User: Which surface of this bacterial Nif11 domain-containing protein does the antibody Fv cover?

Target: MTVASAKAYIQRMREDETFRRTVNDCEDEAANWAFLRHNGYEFSLQEFKAAQAEIYDEYGITPL

Starting Fv: VH: EVQLVQSGAEVKKPGSSVKVSCKASGGLFFMYYISWVRQAPGQGLEWMGGIDPVSGITNYAQKFQGRVTITADESTSTAYMELSSLRSEDTAVYYCARKLNEILLKEASPVSWGQGTLVTVSS VL: NFMLTQPHSVSESPGKTVTISCTRSSGSIGSDPVYWYQQRPGSAPTTVIYRNNERASGVPDRFSGSIDSSSNSASLTISGLKTEDEADYYCQSDDRSAAVMVFGGGTKLTVL

Folding the sequences together gives this model.
Amino acid sequence: MTVASAKAYIQRMREDETFRRTVNDCEDEAANWAFLRHNGYEFSLQEFKAAQAEIYDEYGITPL
Amino acid sequence: EVQLVQSGAEVKKPGSSVKVSCKASGGLFFMYYISWVRQAPGQGLEWMGGIDPVSGITNYAQKFQGRVTITADESTSTAYMELSSLRSEDTAVYYCARKLNEILLKEASPVSWGQGTLVTVSS
Amino acid sequence: NFMLTQPHSVSESPGKTVTISCTRSSGSIGSDPVYWYQQRPGSAPTTVIYRNNERASGVPDRFSGSIDSSSNSASLTISGLKTEDEADYYCQSDDRSAAVMVFGGGTKLTVL
Repeated sequence: MTVASAKAYIQRMREDETFRRTVNDCEDEAANWAFLRHNGYEFSLQEFKAAQAEIYDEYGITPL
Repeated sequence: EVQLVQSGAEVKKPGSSVKVSCKASGGLFFMYYISWVRQAPGQGLEWMGGIDPVSGITNYAQKFQGRVTITADESTSTAYMELSSLRSEDTAVYYCARKLNEILLKEASPVSWGQGTLVTVSS
Repeated sequence: NFMLTQPHSVSESPGKTVTISCTRSSGSIGSDPVYWYQQRPGSAPTTVIYRNNERASGVPDRFSGSIDSSSNSASLTISGLKTEDEADYYCQSDDRSAAVMVFGGGTKLTVL
């Protein structure tokens, strides 16, 4: 569980359409988390928030 | 399938406030952007605003700036929309809608819609 | 920010093909993904098309989306019209510079 793992997850979602669609099409939250862990991504919500802030700052973007 | 379940219908008096909830199931709540869209009787869809639930960053349509407050609670996977100083023209069905956080992830995704919450403002 | 303009209504007979337009007033239609929503009377909207031309899960392949840079517009095309297709249809896209979502005014489709 790390900020780096959360950031790697975000980068994978940005770069890999097949991975992104698999995650987005999963209806069961527990199964979705299991899929992320199987692919080597493990992080807390606080670590995700930190990674998200880094991405926003790096790219000069805000959510919409 | 992803479900967005909204709180029940409300009848309000002019000058009061209403707070509508939208509980998401399925998917990972932190990946999404949550929007609120309303529809007055016989009218089209009107975007009110939205929130990134993890950062708490909100966007509001100019028409509703100052009257609308959108919040999210990650621990319950629930978003809220509060509209104050209600008028009769605020009578509408209020929808929550969820899509992937496209700015963060640079990709569009299908939008999931809640069932709608009727808010009636009458004297 | 830009506007999305749709015809107020369109009508066509069962089995025929209809196209609903969505014209963007400024900036390129190709700059931001276009969504199409179907709303049957008394129901919440559902997504038909996202990412300009991708069908949402469970949407029949007689529904298709496209964009056209020369007219700066998006189109929803429904072939083999059925009476169940009678609904309101909305296009939607984002204005990222203004940080808002923009909806078209909606098109009432009547199947006669």

Expert: It covers a largely helical surface, including the target's hydrophobic Trp33, Leu45 and Phe48 and charged Arg14 and Arg20, along with the tail ending in Pro63 and Leu64. The heavy chain makes most of the contacts. Numbering runs sequentially along each chain, following no antibody scheme. All structures and binding outcomes here are computed estimates, and none has been measured.

User: Call the best design at each point the template. How does a mutant with heavy-chain leucine 104 to methionine and light-chain aspartate 95 to methionine rank against it?

Expert: Heavy-chain Leu104 rests against the target's Ile10, Phe48, Gln52, Ile55 and Tyr56, while light-chain Asp95 grazes target Leu64. The mutant is predicted to rank level, so the template stays. Heavy-chain Met104 meets target Tyr9, Ile10, Met13 and Phe48, and light-chain Met95 makes no lasting contact. One hydrophobic side chain plausibly substitutes for another, though the two replacements cannot be judged separately.

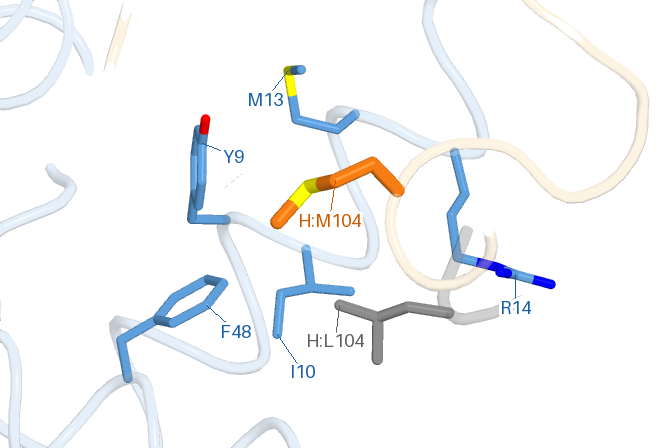
Heavy-chain leucine 104 to methionine, with the old side chain gray, the new one orange, and target Tyr9, Ile10, Met13, Arg14 and Phe48 blue. Dashes in these pictures mark polar contacts in a single prediction; the text goes by what most predictions agree on, which may be fewer bonds.

User: Should light-chain valine 100 to leucine be avoided?

Expert: The valine only brushes target Leu64. The replacement is predicted to be neutral, so it is tolerable but not kept. Leucine makes the same marginal contact, which probably explains why little changes.

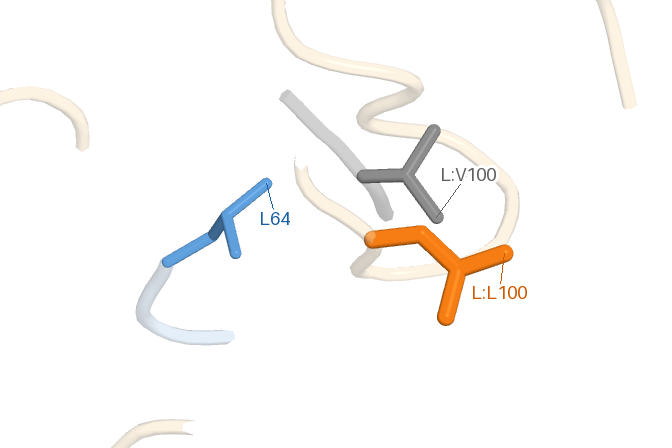
Light-chain valine 100 to leucine, with target Leu64.

User: How does heavy-chain phenylalanine 30 to valine affect the bound state?

Expert: The ring sits among the target's Trp33, Phe43, Leu45 and Phe48. The modelled bound state is destabilised. No reliable pose emerges, so the new contacts are unknown, but valine may be too short to fill this hydrophobic patch.

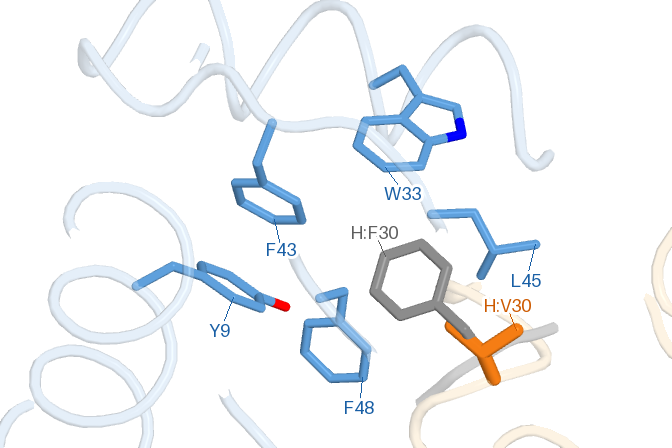
Heavy-chain phenylalanine 30 to valine, with target Trp33, Phe43, Leu45 and Phe48.

User: Is light-chain arginine 96 to leucine likely to gain or lose affinity?

Expert: The arginine hardly reaches target Leu64. Affinity is expected to hold, and the template is unchanged. Leucine settles against that residue, but contacts come and go elsewhere and may cancel out.

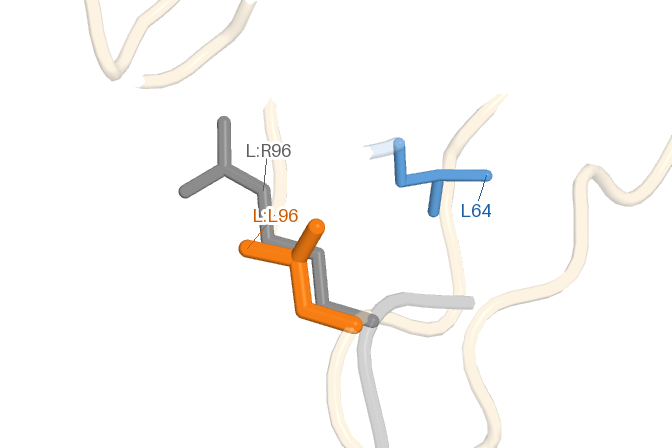
Light-chain arginine 96 to leucine, with target Leu64.

User: Where does heavy-chain valine 54 to methionine rank?

Expert: The valine lies against target Phe48 and Lys49. Predicted binding is level with the template, which stays. Methionine keeps both contacts and adds target Leu45, suggesting room for a longer side chain but little reward for it.

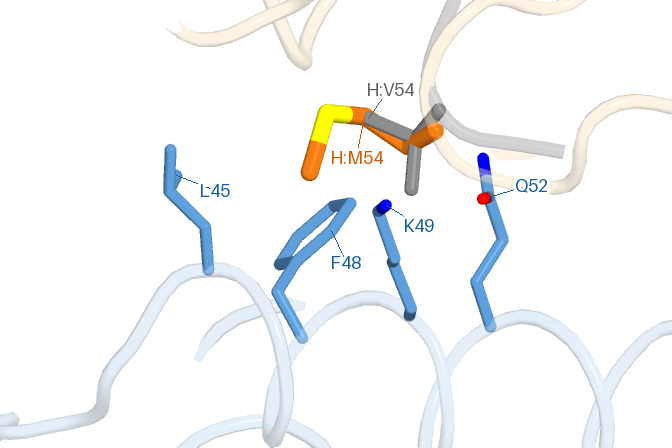
Heavy-chain valine 54 to methionine, with target Leu45, Phe48 and Lys49.

User: Should heavy-chain isoleucine 103 to valine be avoided?

Expert: This isoleucine, in the third heavy-chain binding loop, leans on target Ile61. The replacement boosts predicted binding, so it enters the template. Valine lies against target Gln52, Ile55 and Tyr56, and its backbone hydrogen-bonds to target Arg14. Heavy-chain Lys99 also gains a hydrogen bond to the backbone of target Leu64. The smaller side chain may let the loop seat better.

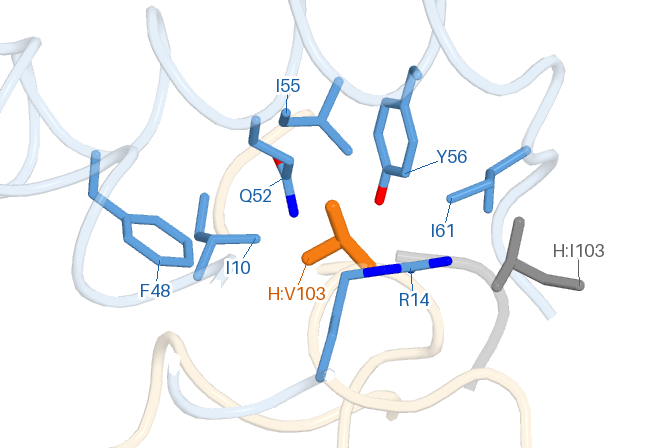
Heavy-chain isoleucine 103 to valine, with target Arg14, Gln52, Ile55, Tyr56 and Ile61.

User: What does heavy-chain asparagine 101 to tyrosine do to the bound state?

Expert: The asparagine hydrogen-bonds to target Tyr56. The complex is predicted to be less stable. Tyrosine only skims target Lys49, Gln52, Tyr56 and Leu64, and heavy-chain Asp52 loses its hydrogen bond to target Gln52. The bulky ring probably disrupts a compact polar network.

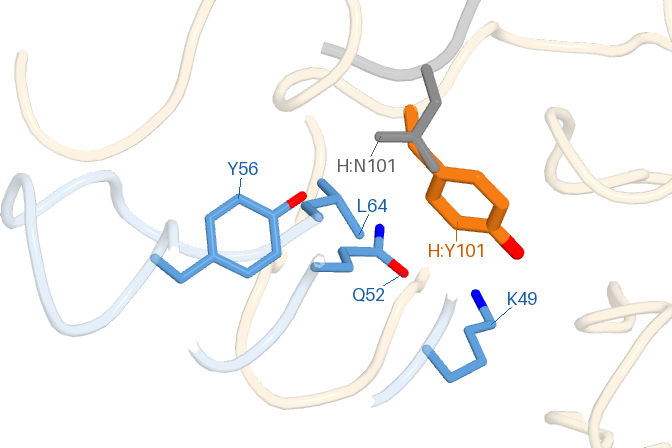
Heavy-chain asparagine 101 to tyrosine, with target Lys49, Gln52, Tyr56 and Leu64.

User: Does heavy-chain leucine 104 to aspartate stand to gain or lose affinity?

Expert: In this template, the leucine nestles against target Tyr9, Ile10, Met13 and Phe48. The mutant is expected to lose affinity. Aspartate forms a salt bridge with target Arg14, which apparently cannot repay the lost hydrophobic contacts.

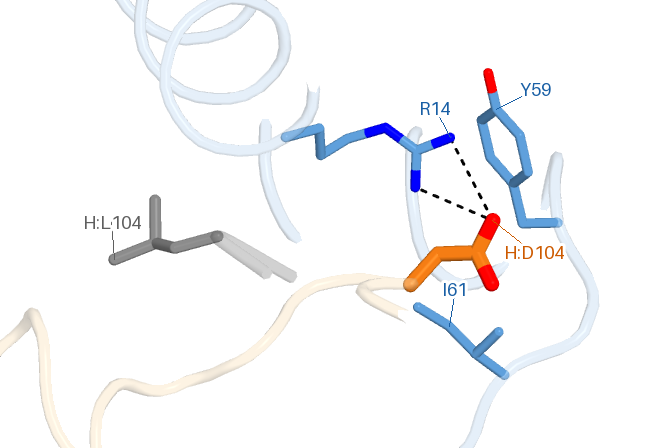
Heavy-chain leucine 104 to aspartate, with target Arg14, Tyr59 and Ile61.

User: How does heavy-chain leucine 104 to tryptophan rank?

Expert: The leucine occupies that same hydrophobic patch, and the mutant's computed binding falls below the template's. Tryptophan touches target Ile10, Met13 and Tyr56 but misses Tyr9 and Phe48, while heavy-chain Val103 loses its backbone bond to target Arg14. The ring may be too large for the loop to sit as before.

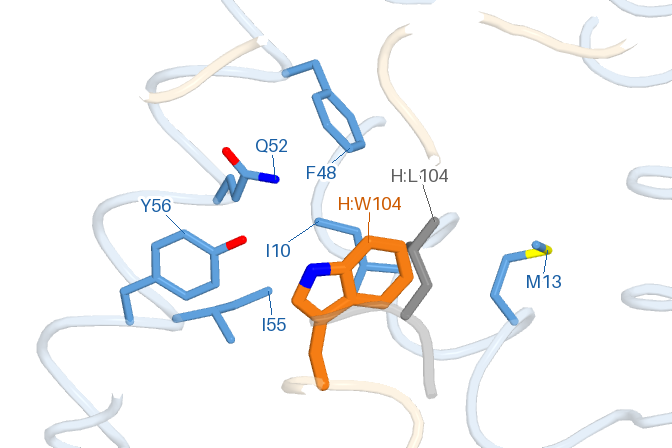
Heavy-chain leucine 104 to tryptophan, with target Ile10, Met13, Phe48 and Tyr56.

User: Should heavy-chain leucine 100 to tyrosine be avoided?

Expert: The leucine contacts target Met13, Arg20 and Asn24. Predicted binding drops, so yes. Tyrosine keeps the latter two and hydrogen-bonds to target Asn24, but the lost hydrophobic contact with target Met13 may matter more.

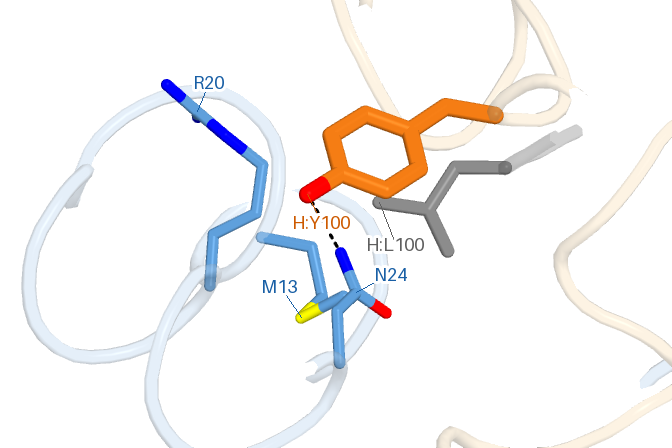
Heavy-chain leucine 100 to tyrosine, with target Met13, Arg20 and Asn24.

User: How would you characterise the bound state after heavy-chain leucine 28 to arginine?

Expert: The leucine lies along target Glu29, Asn32 and Trp33. The modelled complex is destabilised. Arginine finds no lasting partner despite the nearby glutamate, suggesting that nonpolar packing suits this site better than a long, charged side chain.

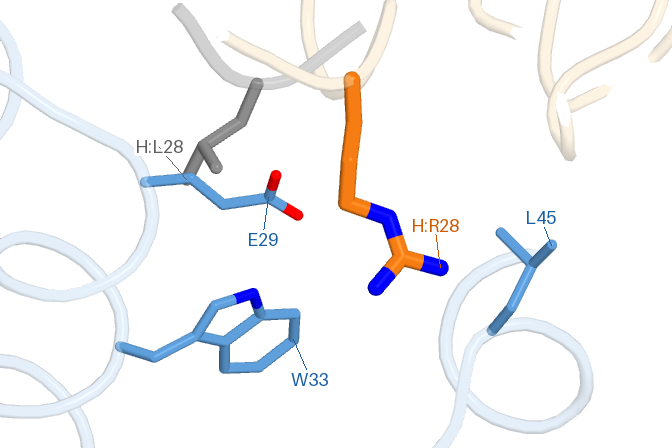
Heavy-chain leucine 28 to arginine, with target Glu29, Trp33 and Leu45.

User: Is affinity likely to rise or fall with heavy-chain tyrosine 33 to methionine?

Expert: The tyrosine covers Pro63 and Leu64 in the target's tail. Affinity is predicted to fall. Methionine touches both, but heavy-chain Asp52, Ile57 and Lys99 lose contacts with the tail, so the cost may arise through these other residues.

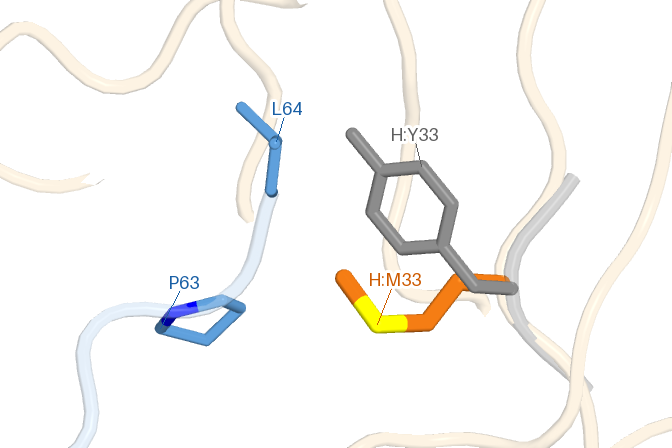
Heavy-chain tyrosine 33 to methionine, with target Pro63 and Leu64.

User: How does heavy-chain methionine 31 to asparagine rank against the template?

Expert: The methionine rests on target Val23. The mutant ranks higher in predicted binding and becomes the template. Asparagine hydrogen-bonds to target Tyr9, while light-chain Arg96 gains contacts with target Thr62 and Leu64. A short amide plausibly suits the tyrosine's hydroxyl better than methionine does.

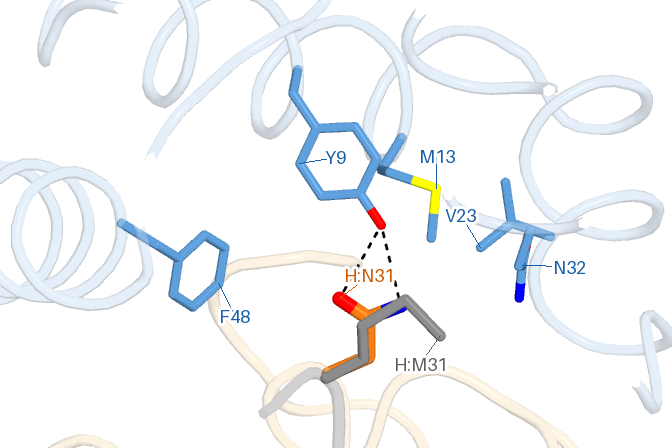
Heavy-chain methionine 31 to asparagine, with target Tyr9, Met13 and Val23.

User: Should light-chain aspartate 95 to asparagine be avoided?

Expert: The aspartate makes only glancing contact with target Leu64. Computed binding improves, so the replacement is carried forward. Asparagine is just as peripheral, though heavy-chain Gly27 gains a backbone hydrogen bond to target Asn32. Removing a negative charge near the target's C-terminus might help, but the local contacts do not explain the result.

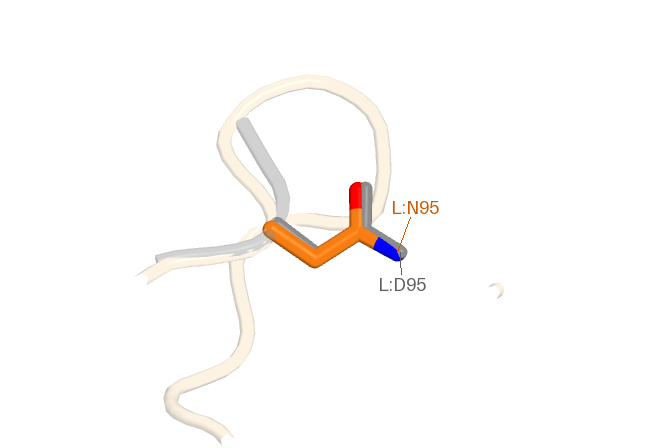
Light-chain aspartate 95 to asparagine, with no target residue close enough to draw.

User: What is the impact of heavy-chain valine 103 to leucine on the bound state?

Expert: The valine fits against target Gln52, Ile55 and Tyr56. The bound state is predicted to be destabilised. Leucine keeps those contacts and adds target Ile10, so contacts alone give no explanation. Since isoleucine also trails valine, space here is probably tight.

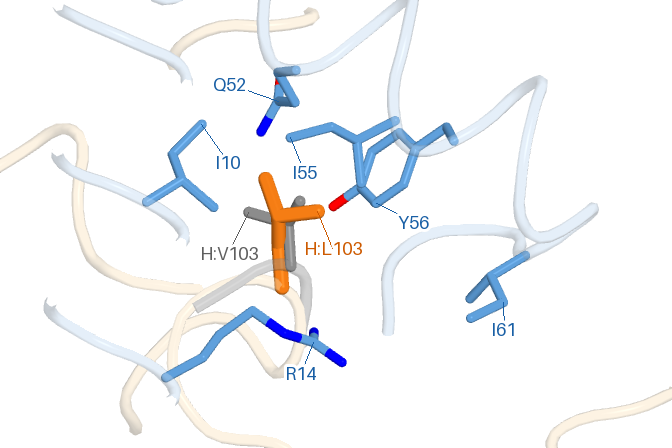
Heavy-chain valine 103 to leucine, with target Ile10, Gln52, Ile55 and Tyr56.

User: Is heavy-chain tyrosine 33 to isoleucine likely to gain or lose affinity?

Expert: The tyrosine still lies over target Pro63 and Leu64. Predicted affinity holds, and the template keeps tyrosine. Isoleucine touches both residues, so a ring seems dispensable. Its branched shape may support the tail better than flexible methionine, although those two mutants come from different templates.

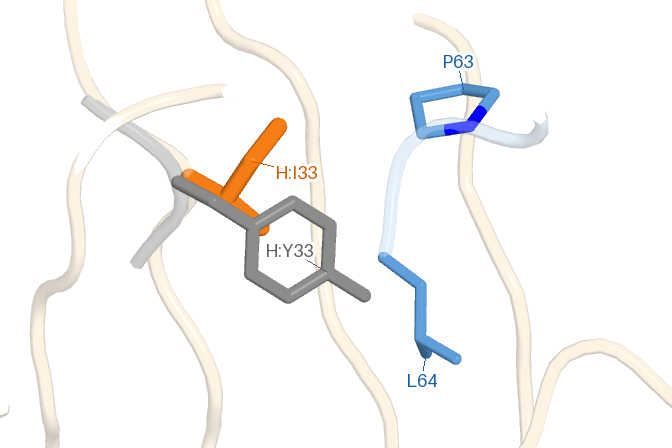
Heavy-chain tyrosine 33 to isoleucine, with target Pro63 and Leu64.

User: Where does a mutant with heavy-chain phenylalanine 30 to methionine and light-chain methionine 101 to arginine rank?

Expert: The phenylalanine contacts target Trp33, Phe43, Leu45 and Phe48, and the light-chain methionine touches target Leu64. The mutant is predicted to rank above the template and takes its place. Heavy-chain Met30 keeps the ring's partners and adds target Tyr9, while light-chain Arg101 stays against target Leu64. Methionine may offer reach that valine lacks, and arginine may complement the target's C-terminal carboxylate, but neither replacement can be credited alone.

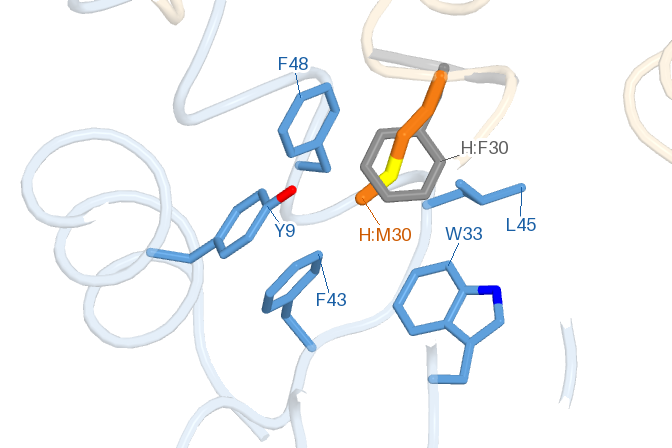
Heavy-chain phenylalanine 30 to methionine, with target Tyr9, Trp33, Phe43, Leu45 and Phe48.

User: Which design is best overall?

Expert: It is this one: VH: EVQLVQSGAEVKKPGSSVKVSCKASGGLFMNYYISWVRQAPGQGLEWMGGIDPVSGITNYAQKFQGRVTITADESTSTAYMELSSLRSEDTAVYYCARKLNEVLLKEASPVSWGQGTLVTVSS VL: NFMLTQPHSVSESPGKTVTISCTRSSGSIGSDPVYWYQQRPGSAPTTVIYRNNERASGVPDRFSGSIDSSSNSASLTISGLKTEDEADYYCQSDNRSAAVRVFGGGTKLTVL

It carries heavy-chain Met30, Asn31 and Val103 with light-chain Asn95 and Arg101. Its predicted binding is far better than the starting design's, and its interface is modelled with confidence.

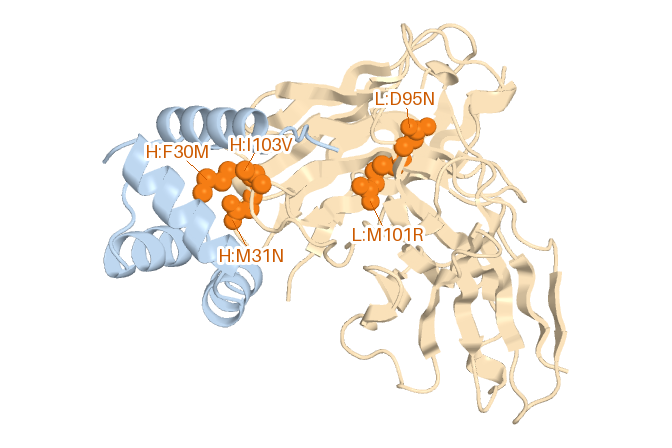
The whole final complex, with the target pale blue, the binder pale orange and side chains that differ from the start as orange spheres.

User: What does this target want from a binder?

Expert: The predictions favor well-sized hydrophobic side chains in the first and third heavy-chain loops. That means leucine at heavy-chain 28 and a long nonpolar residue at 30, both against target Trp33. It also means leucine at heavy-chain 100, compact valine at 103, and leucine or perhaps methionine at 104, beside target Ile10 and Met13.

Asparagines suit heavy-chain 31 and 101, where they hydrogen-bond to target Tyr9 and Tyr56 respectively. Around the target's tail, the predictions favor tyrosine or isoleucine over methionine at heavy-chain 33, and asparagine over aspartate at light-chain 95.

In the heavy chain, they argue against valine at 30, arginine at 28, aspartate at 104, extra bulk at 103, and large aromatic rings at 100, 101 or 104.